# A nanobody interface on a PqqD family protein

## The starting design

The starting design is a 123-residue nanobody modelled against a PqqD family protein from Knoellia sinensis. All structures and binding outcomes here come from computation, and none has been measured.

Target sequence: MMFRVPDSVAYDVIEADSDHGIGSQAGAAETVYLLSLPDGVPLVLSGMGAILWLLAAEGVTDVASAVASATGESVGSIEPLIRDYLESLVADGLLEHRPV

Starting nanobody: QVQLQESGGGLVQAGGSLRLTCALSERISSIDSAGWFRQPPGKEREFVASLEVYFGTTHYTDSVKGRFTISRDNAENTLYLQMNSLKTEDTAVYYCAAIRLRRRTSPDEYDYWGQGTQVTVSS

Computed backbone of the complex, before any changes:
């Protein structure tokens, strides 16, 4: 399932301090600020929350496989968690499903 | 809002075992990390164990290493602390805590705490 950022969502990506190596294990250690226009409440994604949203926003077709490779977890163990999280972002209007 | 409900505390003899349960009101898929803290009588609250949900990484304070095990059940939205070989020094109120993957712009490190469950280890 592919995703994209809705036109109504403003975002800014701020590079996180990578002094602990956490970002090097899971990719970029970035913070994502989201705002659903015009009346949304500002939100912050960090750590895995930022990683998952960014992969989805970039149109990565298999987010679970990308994360499993980076973390050493099996796809089967994390795929249901990732799907549930990304669908919750869709439900809240912070992502949308991309037409094929 | 995330709410946390601890259970499983009680009175146990030294050398015994207990399993604490932390029920989450939100899906565990929305949690970055979760853990257990404890407050011994007359002391400050201290870290016991933590679990990073997506990385699977666990951390333990030295005094419980090898005796306590943190785990989770994703289908039940539940975090556990298995406590074996209990000592009188483990007597405390135990708290569950969690950090969400997304939050308001408030800067708290642990966003949500339970009410606590009393563990009493008698000699």
């Amino acid at each position: 399932m592919m995703f994209r950022v809705p036109d109504s969502v403003a975002y800014d990506v701020i590079e996180a301090d990578s002094d602990h190596g956490i970002g090097s294990q899971a990719g970029a250690a970035e913070t994502v600020y989201l705002l659903s226009l015009p009346d949304g409440v500002p939100l912050v994604l960090s750590g895995m929350g930022a990683i998952l949203w960014l992969l989805a926003a970039e149109g990565v077709t298999d987010v679970a496989s990308a994360v499993a490779s980076a973390t050493g977890e099996s796809v089967g163990s994390i795929e249901p968690l990732i799907r549930d999280y990304l669908e919750s972002l869709v439900a809240d209007g912070l992502l949308e499903h991309r037409p094929v | 809002q995330v709410q946390l409900q601890e259970s499983g505390g009680g009175l146990v003899q030294a050398g015994g075992s207990l399993r604490l349960t932390c029920a989450l009101s939100e899906r565990i898929s929305s949690i970055d990390s979760a853990g257990w803290f404890r407050q011994p009588p007359g002391k400050e609250r201290e870290f016991v164990a933590s679990l990073e949900v997506y990385f699977g990484t666990t951390h333990y304070t030295d005094s419980v290493k090898g005796r306590f095990t943190i785990s989770r059940d994703n289908a039940e939205n539940t975090l556990y602390l298995q406590m074996n070989s209990l000592k009188t020094e483990d007597t405390a109120v135990y708290y569950c805590a969690a950090i969400r993957l997304r939050r308001r712009t408030s800067p708290d490190e642990y966003d949500y705490w339970g009410q606590g469950t009393q563990v009493t280890v008698s000699s």

Numbering is sequential along each chain and follows no antibody scheme.

In the binder's CDR1, Arg27 forms a salt bridge with Asp84 on a target helix, while Ser29 hydrogen-bonds to that aspartate and rests on target Leu81. In CDR2, Tyr54 lies among target Met48, Leu52, Leu81 and Ile82 and hydrogen-bonds to the Leu81 backbone. Its neighbour Phe55 covers target Met48 and Thr71, and framework Asn74 touches target Leu81.

In CDR3, Leu101 sits against target Met48, Gly49 and Tyr85. Binder Arg102 lies along target Leu45 and Leu89 and forms a salt bridge with Asp92. Binder Arg103 pairs backbone to backbone with Val44, on a target strand, and hydrogen-bonds to nearby Ser46.

## CDR3 and the surface around target Leu45

R27K/L101E/R102H ranks far lower than the starting design, which stays the parent sequence, meaning the best design so far and the base for the next mutant. The mutant cannot be placed reliably, so explanations rest on the old contacts. Glutamate puts a charge where leucine meets a largely nonpolar patch, and the shorter, mostly neutral histidine probably gives up the salt bridge to target Asp92. Lysine keeps the charge at binder position 27.

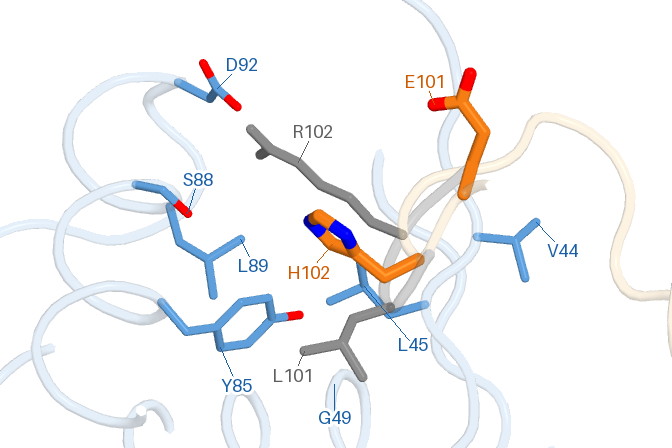
R102H and L101E near target Leu45, Gly49, Tyr85 and Asp92, with old side chains in gray, new ones in orange and target residues in blue. These views use one predicted model apiece and draw its polar contacts as dashes; only those that persist from model to model count as bonds in the text.

With D32N/Y54F/R102D, predicted binding is weaker, and no dependable pose emerges. Phenylalanine lacks the hydroxyl that likely links binder Tyr54 to the target Leu81 backbone, and R102D reverses the charge facing target Asp92. Asp32, in CDR1, only grazes target Met48. The three effects cannot be separated.

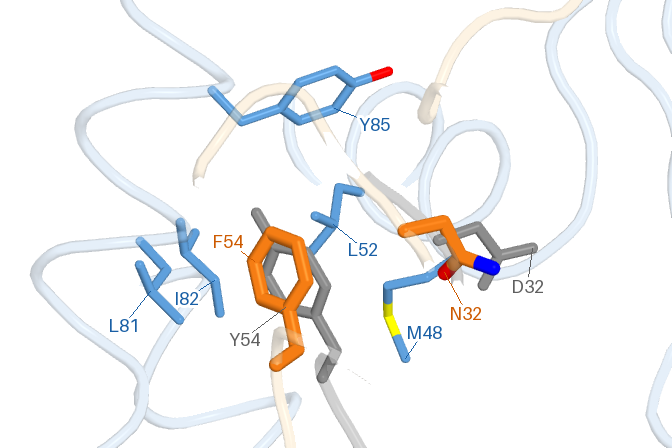
Y54F and D32N with target Met48, Leu52, Leu81, Ile82 and Tyr85.

R103S is expected to help, and the mutant becomes the parent sequence. Serine keeps the backbone pairing with target Val44 but loses the hydrogen bond to Ser46. Across the interface, binder Phe55 gains contact with target Glu73 and Ile78. The backbone seems to do the essential work at position 103, and a smaller side chain may let the nanobody settle more closely.

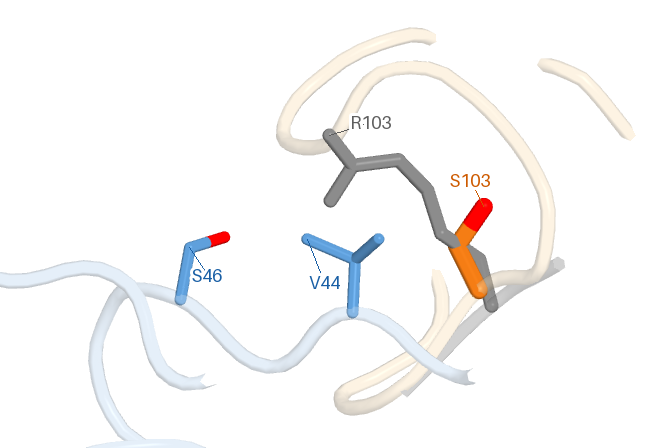
R103S beside target Val44 and Ser46.

## CDR1 and CDR2 along the target helices

S29G/S30G/P107L ranks lower than this parent sequence. In CDR1, Gly29 loses the hydrogen bond to target Asp84 and only brushes Leu81 and Tyr85, while position 30 remains marginal. In CDR3, Leu107 hardly reaches target Val44 and Ser46, where proline sits closely. Binder Phe55 also loses its newly gained contacts. Adding glycines and removing a proline may loosen both loops.

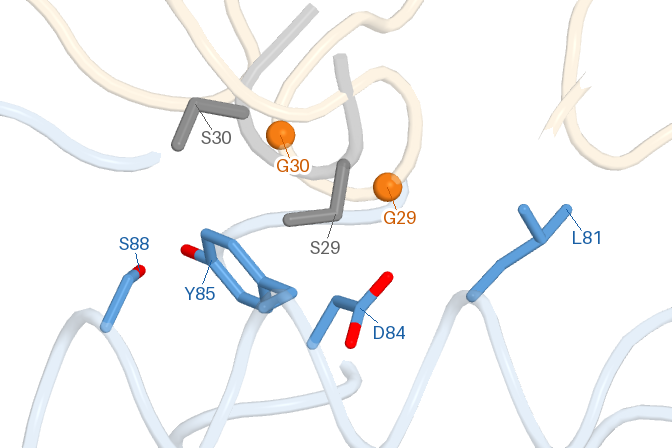
S29G and S30G with target Leu81, Asp84, Tyr85 and Ser88.

Predicted binding is stronger for E52Y/F55L/G56S, and all three CDR2 mutations are carried forward. Leu55 keeps contact with target Thr71 and Glu73 but gives up Met48 and Ile78. Binder Ser56 hydrogen-bonds to that glutamate through both backbone and side chain, where glycine has no lasting contact, and binder Val53 now meets target Leu81. Binder position 52 stays clear of the target. Hydrogen-bond donors suit a loop carboxylate and may outweigh the lost packing, though no mutation is isolated here.

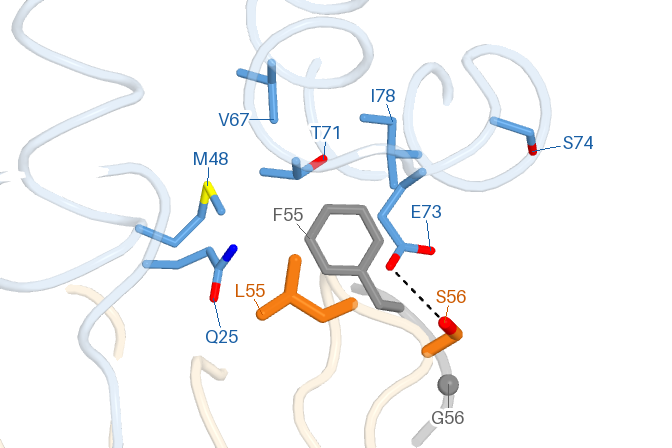
F55L and G56S with target Met48, Thr71, Glu73 and Ile78.

R27V/S29K/S56N is expected to hurt badly. Its placement is uncertain, but each mutation alters a partner of a target carboxylate. Valine cannot form the salt bridge to Asp84, and lysine and asparagine may be too long to reproduce the serine hydrogen bonds to Asp84 and Glu73.

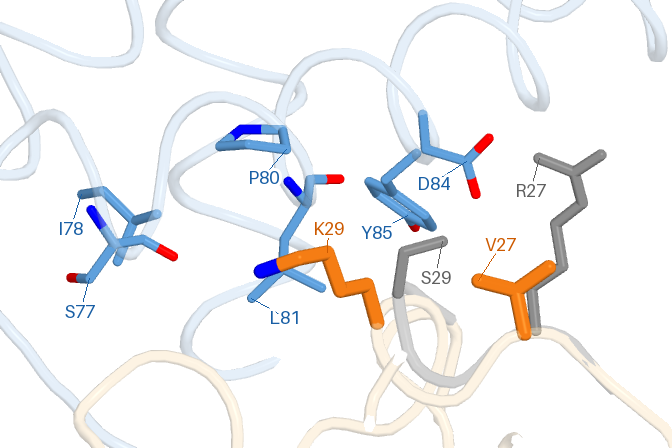
S29K and R27V laid onto the parent's pose, near target Pro80, Leu81, Asp84 and Tyr85.

S33F/L55A/L101F also ranks far lower, with no settled pose. Alanine removes most of the side chain lying on target Thr71 and Glu73, and a phenyl ring at binder position 101 may crowd the helix at target Gly49. Ser33, in CDR1, has no regular target contact, though a bulky replacement could disturb the loops.

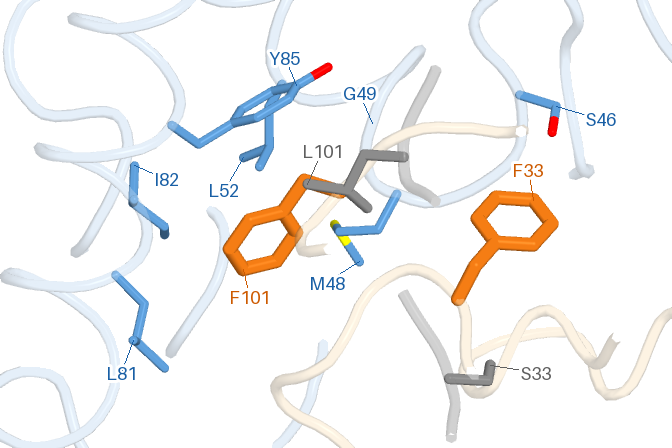
L101F and S33F with target Met48, Gly49, Leu52 and Tyr85.

For S29I/L55K/L101Y, predicted binding is much weaker and the new contacts are unresolved. Isoleucine has no hydroxyl to offer target Asp84, and tyrosine again puts a ring in the space of binder Leu101. Lysine could in principle pair with target Glu73, but any such benefit does not rescue the mutant.

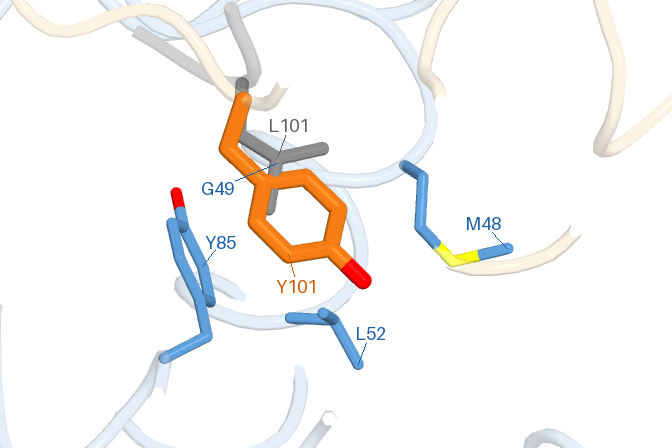
L101Y with target Met48, Gly49, Leu52 and Tyr85.

R27Y/S29R/Y110F falls far below the parent sequence and yields no trustworthy pose. Tyr110, in CDR3, has no lasting target contact in this parent, whereas both CDR1 residues engage target Asp84. An arginine at position 29 apparently cannot stand in for the original pair, although Y110F may contribute indirectly.

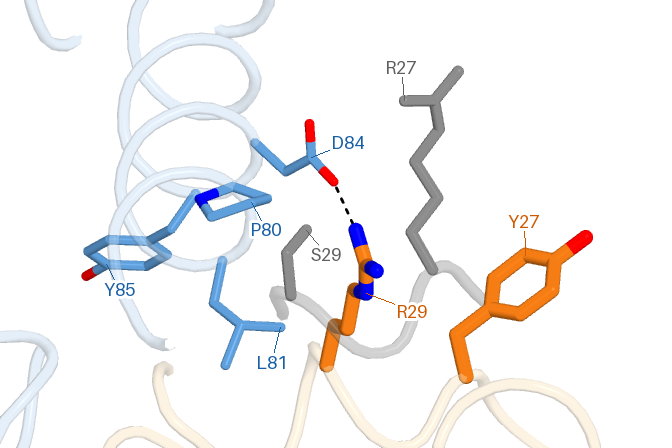
S29R and R27Y with target Pro80, Leu81, Asp84 and Tyr85.

## The nonpolar patch around target Met48

L101I alone is expected to hurt greatly. Isoleucine still touches target Gly49 and Tyr85 and adds a backbone hydrogen bond to Ser46, but it loses Met48, and binder Arg102 comes off target Leu89. Since the two side chains are the same size and similarly nonpolar, shape is the likely cause: isoleucine branches closer to the backbone.

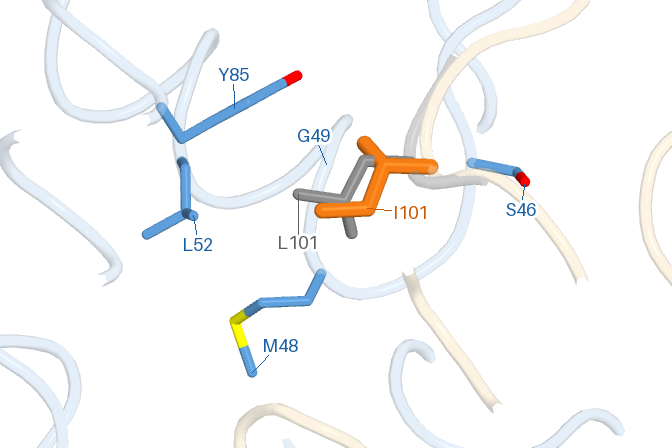
L101I with target Ser46, Met48, Gly49 and Tyr85.

D32N/Y54K/L101V ranks far lower too, and its position on the target is undetermined. All three original residues touch target Met48, Asp32 only faintly. Lysine brings a charge into the hydrophobic cluster around binder Tyr54, and valine shares isoleucine's early branch with less reach. Either could be costly.

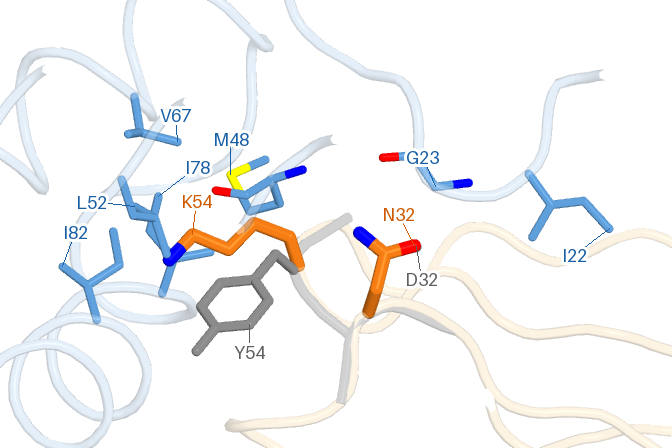
Y54K and D32N laid onto the parent's pose, with target Met48, Leu52, Ile78 and Ile82.

## The target strand and neighbouring Asp92

Y52F/S103Q/T105M weakens predicted binding despite adding contacts. Binder Phe52 reaches target Gly21 and Ser24, and binder Phe37, Phe47 and Ser50 meet target Ile22. In CDR3, Gln103 keeps the backbone pairing with target Val44. Where Thr105 only skims that valine, Met105 lies on target Tyr33, Pro42 and Val44 and bonds to the Pro42 backbone. Binder Pro107 loses target Ser46, but the contacts do not readily explain the decline.

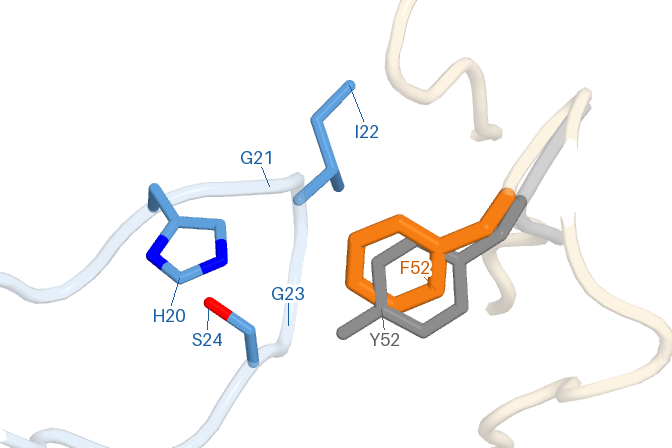
Y52F beside target His20, Gly21, Ile22, Gly23 and Ser24.

D32E/S56K/R102Y ranks lower as well. Binder Glu32 extends to target Gly47 and the Met48 backbone. Binder Tyr102 spreads over target Leu43, Leu45, Tyr85, Leu89 and Leu94, trading the Asp92 salt bridge for a hydrogen bond. At target Glu73, binder Lys56 keeps the backbone hydrogen bond but loses the side-chain one, and binder Leu55 pulls away. The added packing may not repay these losses.

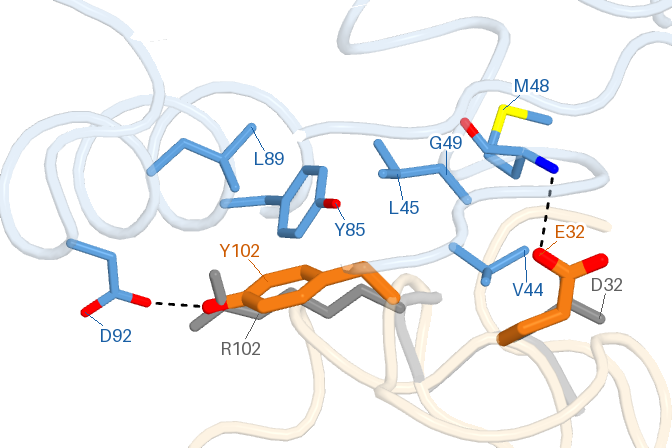
R102Y and D32E with target Leu45, Met48, Tyr85, Leu89 and Asp92.

G35R/R102D/D108N ranks higher and becomes the parent sequence. Binder Asp102 stays on target Leu45 and hydrogen-bonds to Tyr85, giving up Leu89 and the Asp92 salt bridge. Its neighbours gain contacts: Leu101 pairs with the backbone of target Ser46, Ser103 adds a hydrogen bond to the target Val44 backbone, and Arg104 reaches target Leu43.

In this design, Arg104 also lies against target Ser88, Leu89 and Leu94, hydrogen-bonds to Ser88 and forms a salt bridge with Asp92, which may make arginine dispensable at 102. Arg35 in CDR1 and Asn108 in CDR3 make no persistent target contact, and binder Pro107 leaves target Ser46. R102D also appears in the lower-ranked D32N/Y54F/R102D, so it cannot take sole credit.

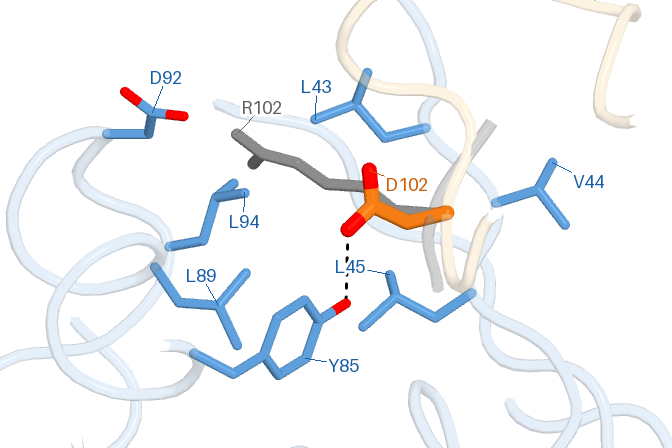
R102D with target Leu43, Leu45, Tyr85, Leu89 and Asp92.

Against the new parent sequence, S30D/S56K/Y110W has much weaker predicted binding and no reliable pose. Aspartate at position 30 adds negative charge to the loop facing target Asp84. Lysine again removes the serine hydroxyl beside target Glu73, and tryptophan may be too large where binder Tyr110 now rests on target Val44.

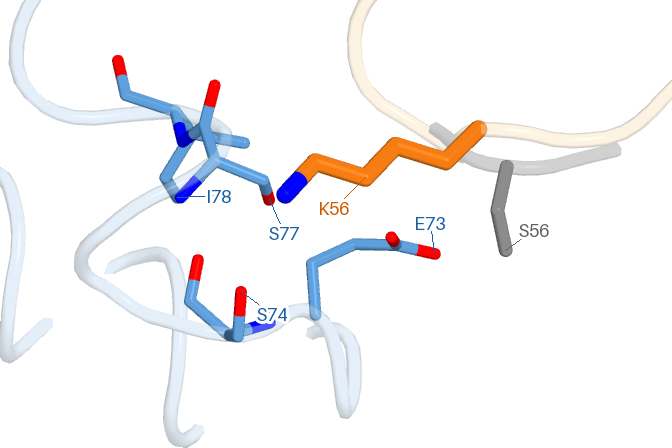
S56K laid onto the parent's pose, near target Glu73, Ser74, Ser77 and Ile78.

## The CDR3 loop

L101E/S103R/R104Y is expected to hurt severely, and the mutant cannot be positioned with confidence. Glutamate again charges a nonpolar contact, arginine removes the hydroxyl that likely bonds to target Val44, and tyrosine cannot keep the salt bridge to target Asp92.

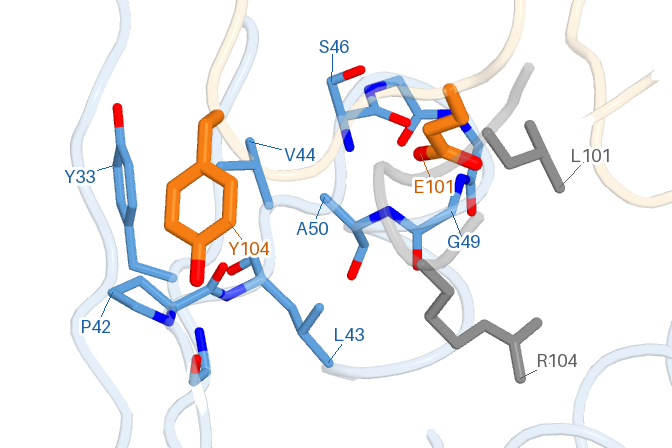
R104Y and L101E laid onto the parent's pose, with target Leu43, Val44, Ser46, Met48 and Gly49.

L55N/L101Y/S103Y ranks far lower, also without a clear pose. Asparagine replaces the nonpolar contact with target Thr71 and Glu73, and two large rings may keep CDR3 from pairing with the target backbone at Val44 and Ser46.

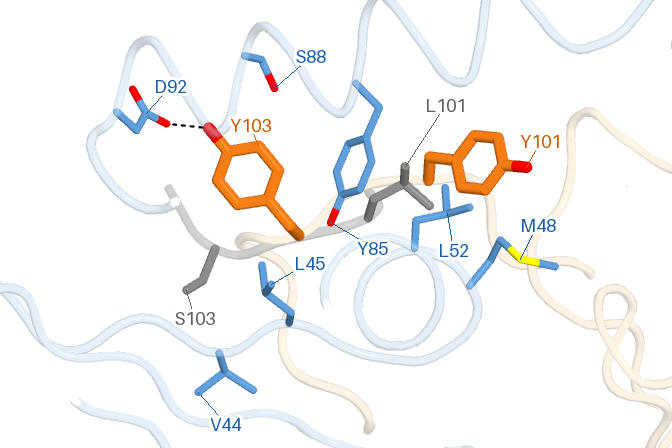
L101Y and S103Y with target Val44, Leu45, Met48 and Tyr85.

L101I, made alone in this parent sequence, again gives far weaker predicted binding. This time isoleucine keeps target Met48, Gly49 and Tyr85 but loses the backbone bond to Ser46. The nanobody shifts, separating binder Ser29, Val53 and Leu55 from target Tyr85, Leu81 and Glu73, respectively. The details differ between the two backgrounds, but both suggest that leucine's shape helps seat other parts of the interface.

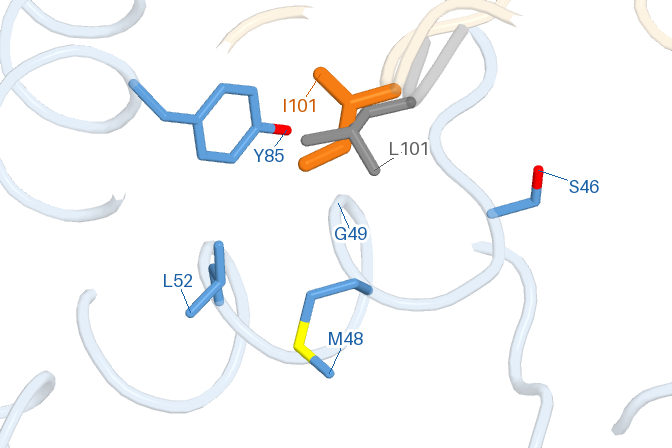
L101I with target Ser46, Met48, Gly49, Leu52 and Tyr85.

P107A ranks far below the parent sequence and leaves the pose in doubt. Binder Pro107 has no sustained target contact in this parent, so direct contacts do not explain the result. Its ring may hold CDR3 in a shape that fits the target.

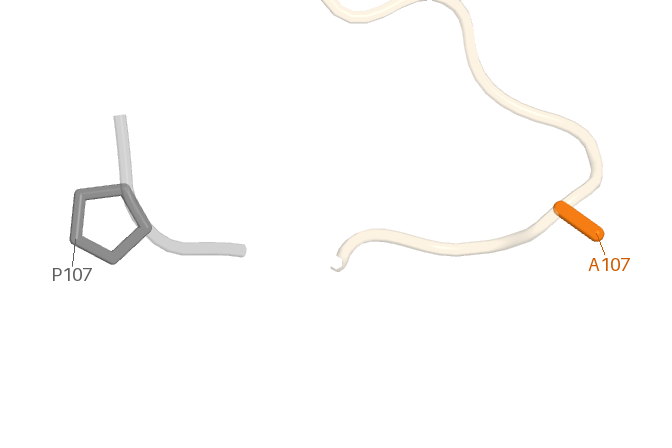
P107A laid onto the parent's pose, with no target residue close enough to draw.

## The whole interface

The best design carries G35R/E52Y/F55L/G56S/R102D/R103S/D108N. It ranks far higher than the starting design, and its interface is predicted with confidence.

Final sequence: QVQLQESGGGLVQAGGSLRLTCALSERISSIDSARWFRQPPGKEREFVASLYVYLSTTHYTDSVKGRFTISRDNAENTLYLQMNSLKTEDTAVYYCAAIRLDSRTSPNEYDYWGQGTQVTVSS

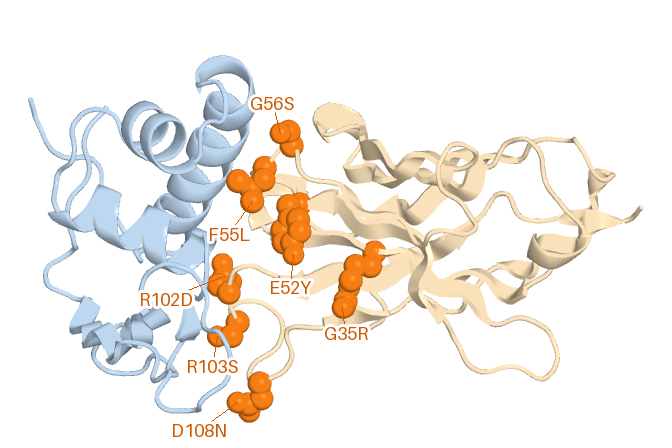
The final complex, with the target in pale blue, the binder in pale orange and side chains that differ from the start as orange spheres.

The predictions favor a nonpolar centre, with binder Leu101 and Tyr54 on the helical surface around target Met48. The case for leucine is the firmer, because even isoleucine alone ranks far lower, whereas Tyr54 is only changed alongside other residues.

Around that centre, they favor partners for the target's carboxylates: binder Arg27 and Ser29 for Asp84, a small donor such as Ser56 beside Leu55 for Glu73, and Arg104 for Asp92. They also favor a CDR3 backbone paired with target Val44 and Ser46, with a small serine at 103 and proline kept at 107. Position 102 can carry aspartate, bonded to target Tyr85, in a design where Arg104 supplies the salt bridge.

The changes to avoid, on these predictions, are charged, aromatic or beta-branched side chains at 101, loss of Pro107 and, less certainly, replacement of Tyr54 or the carboxylate partners. Larger side chains that add contacts do not necessarily improve predicted binding.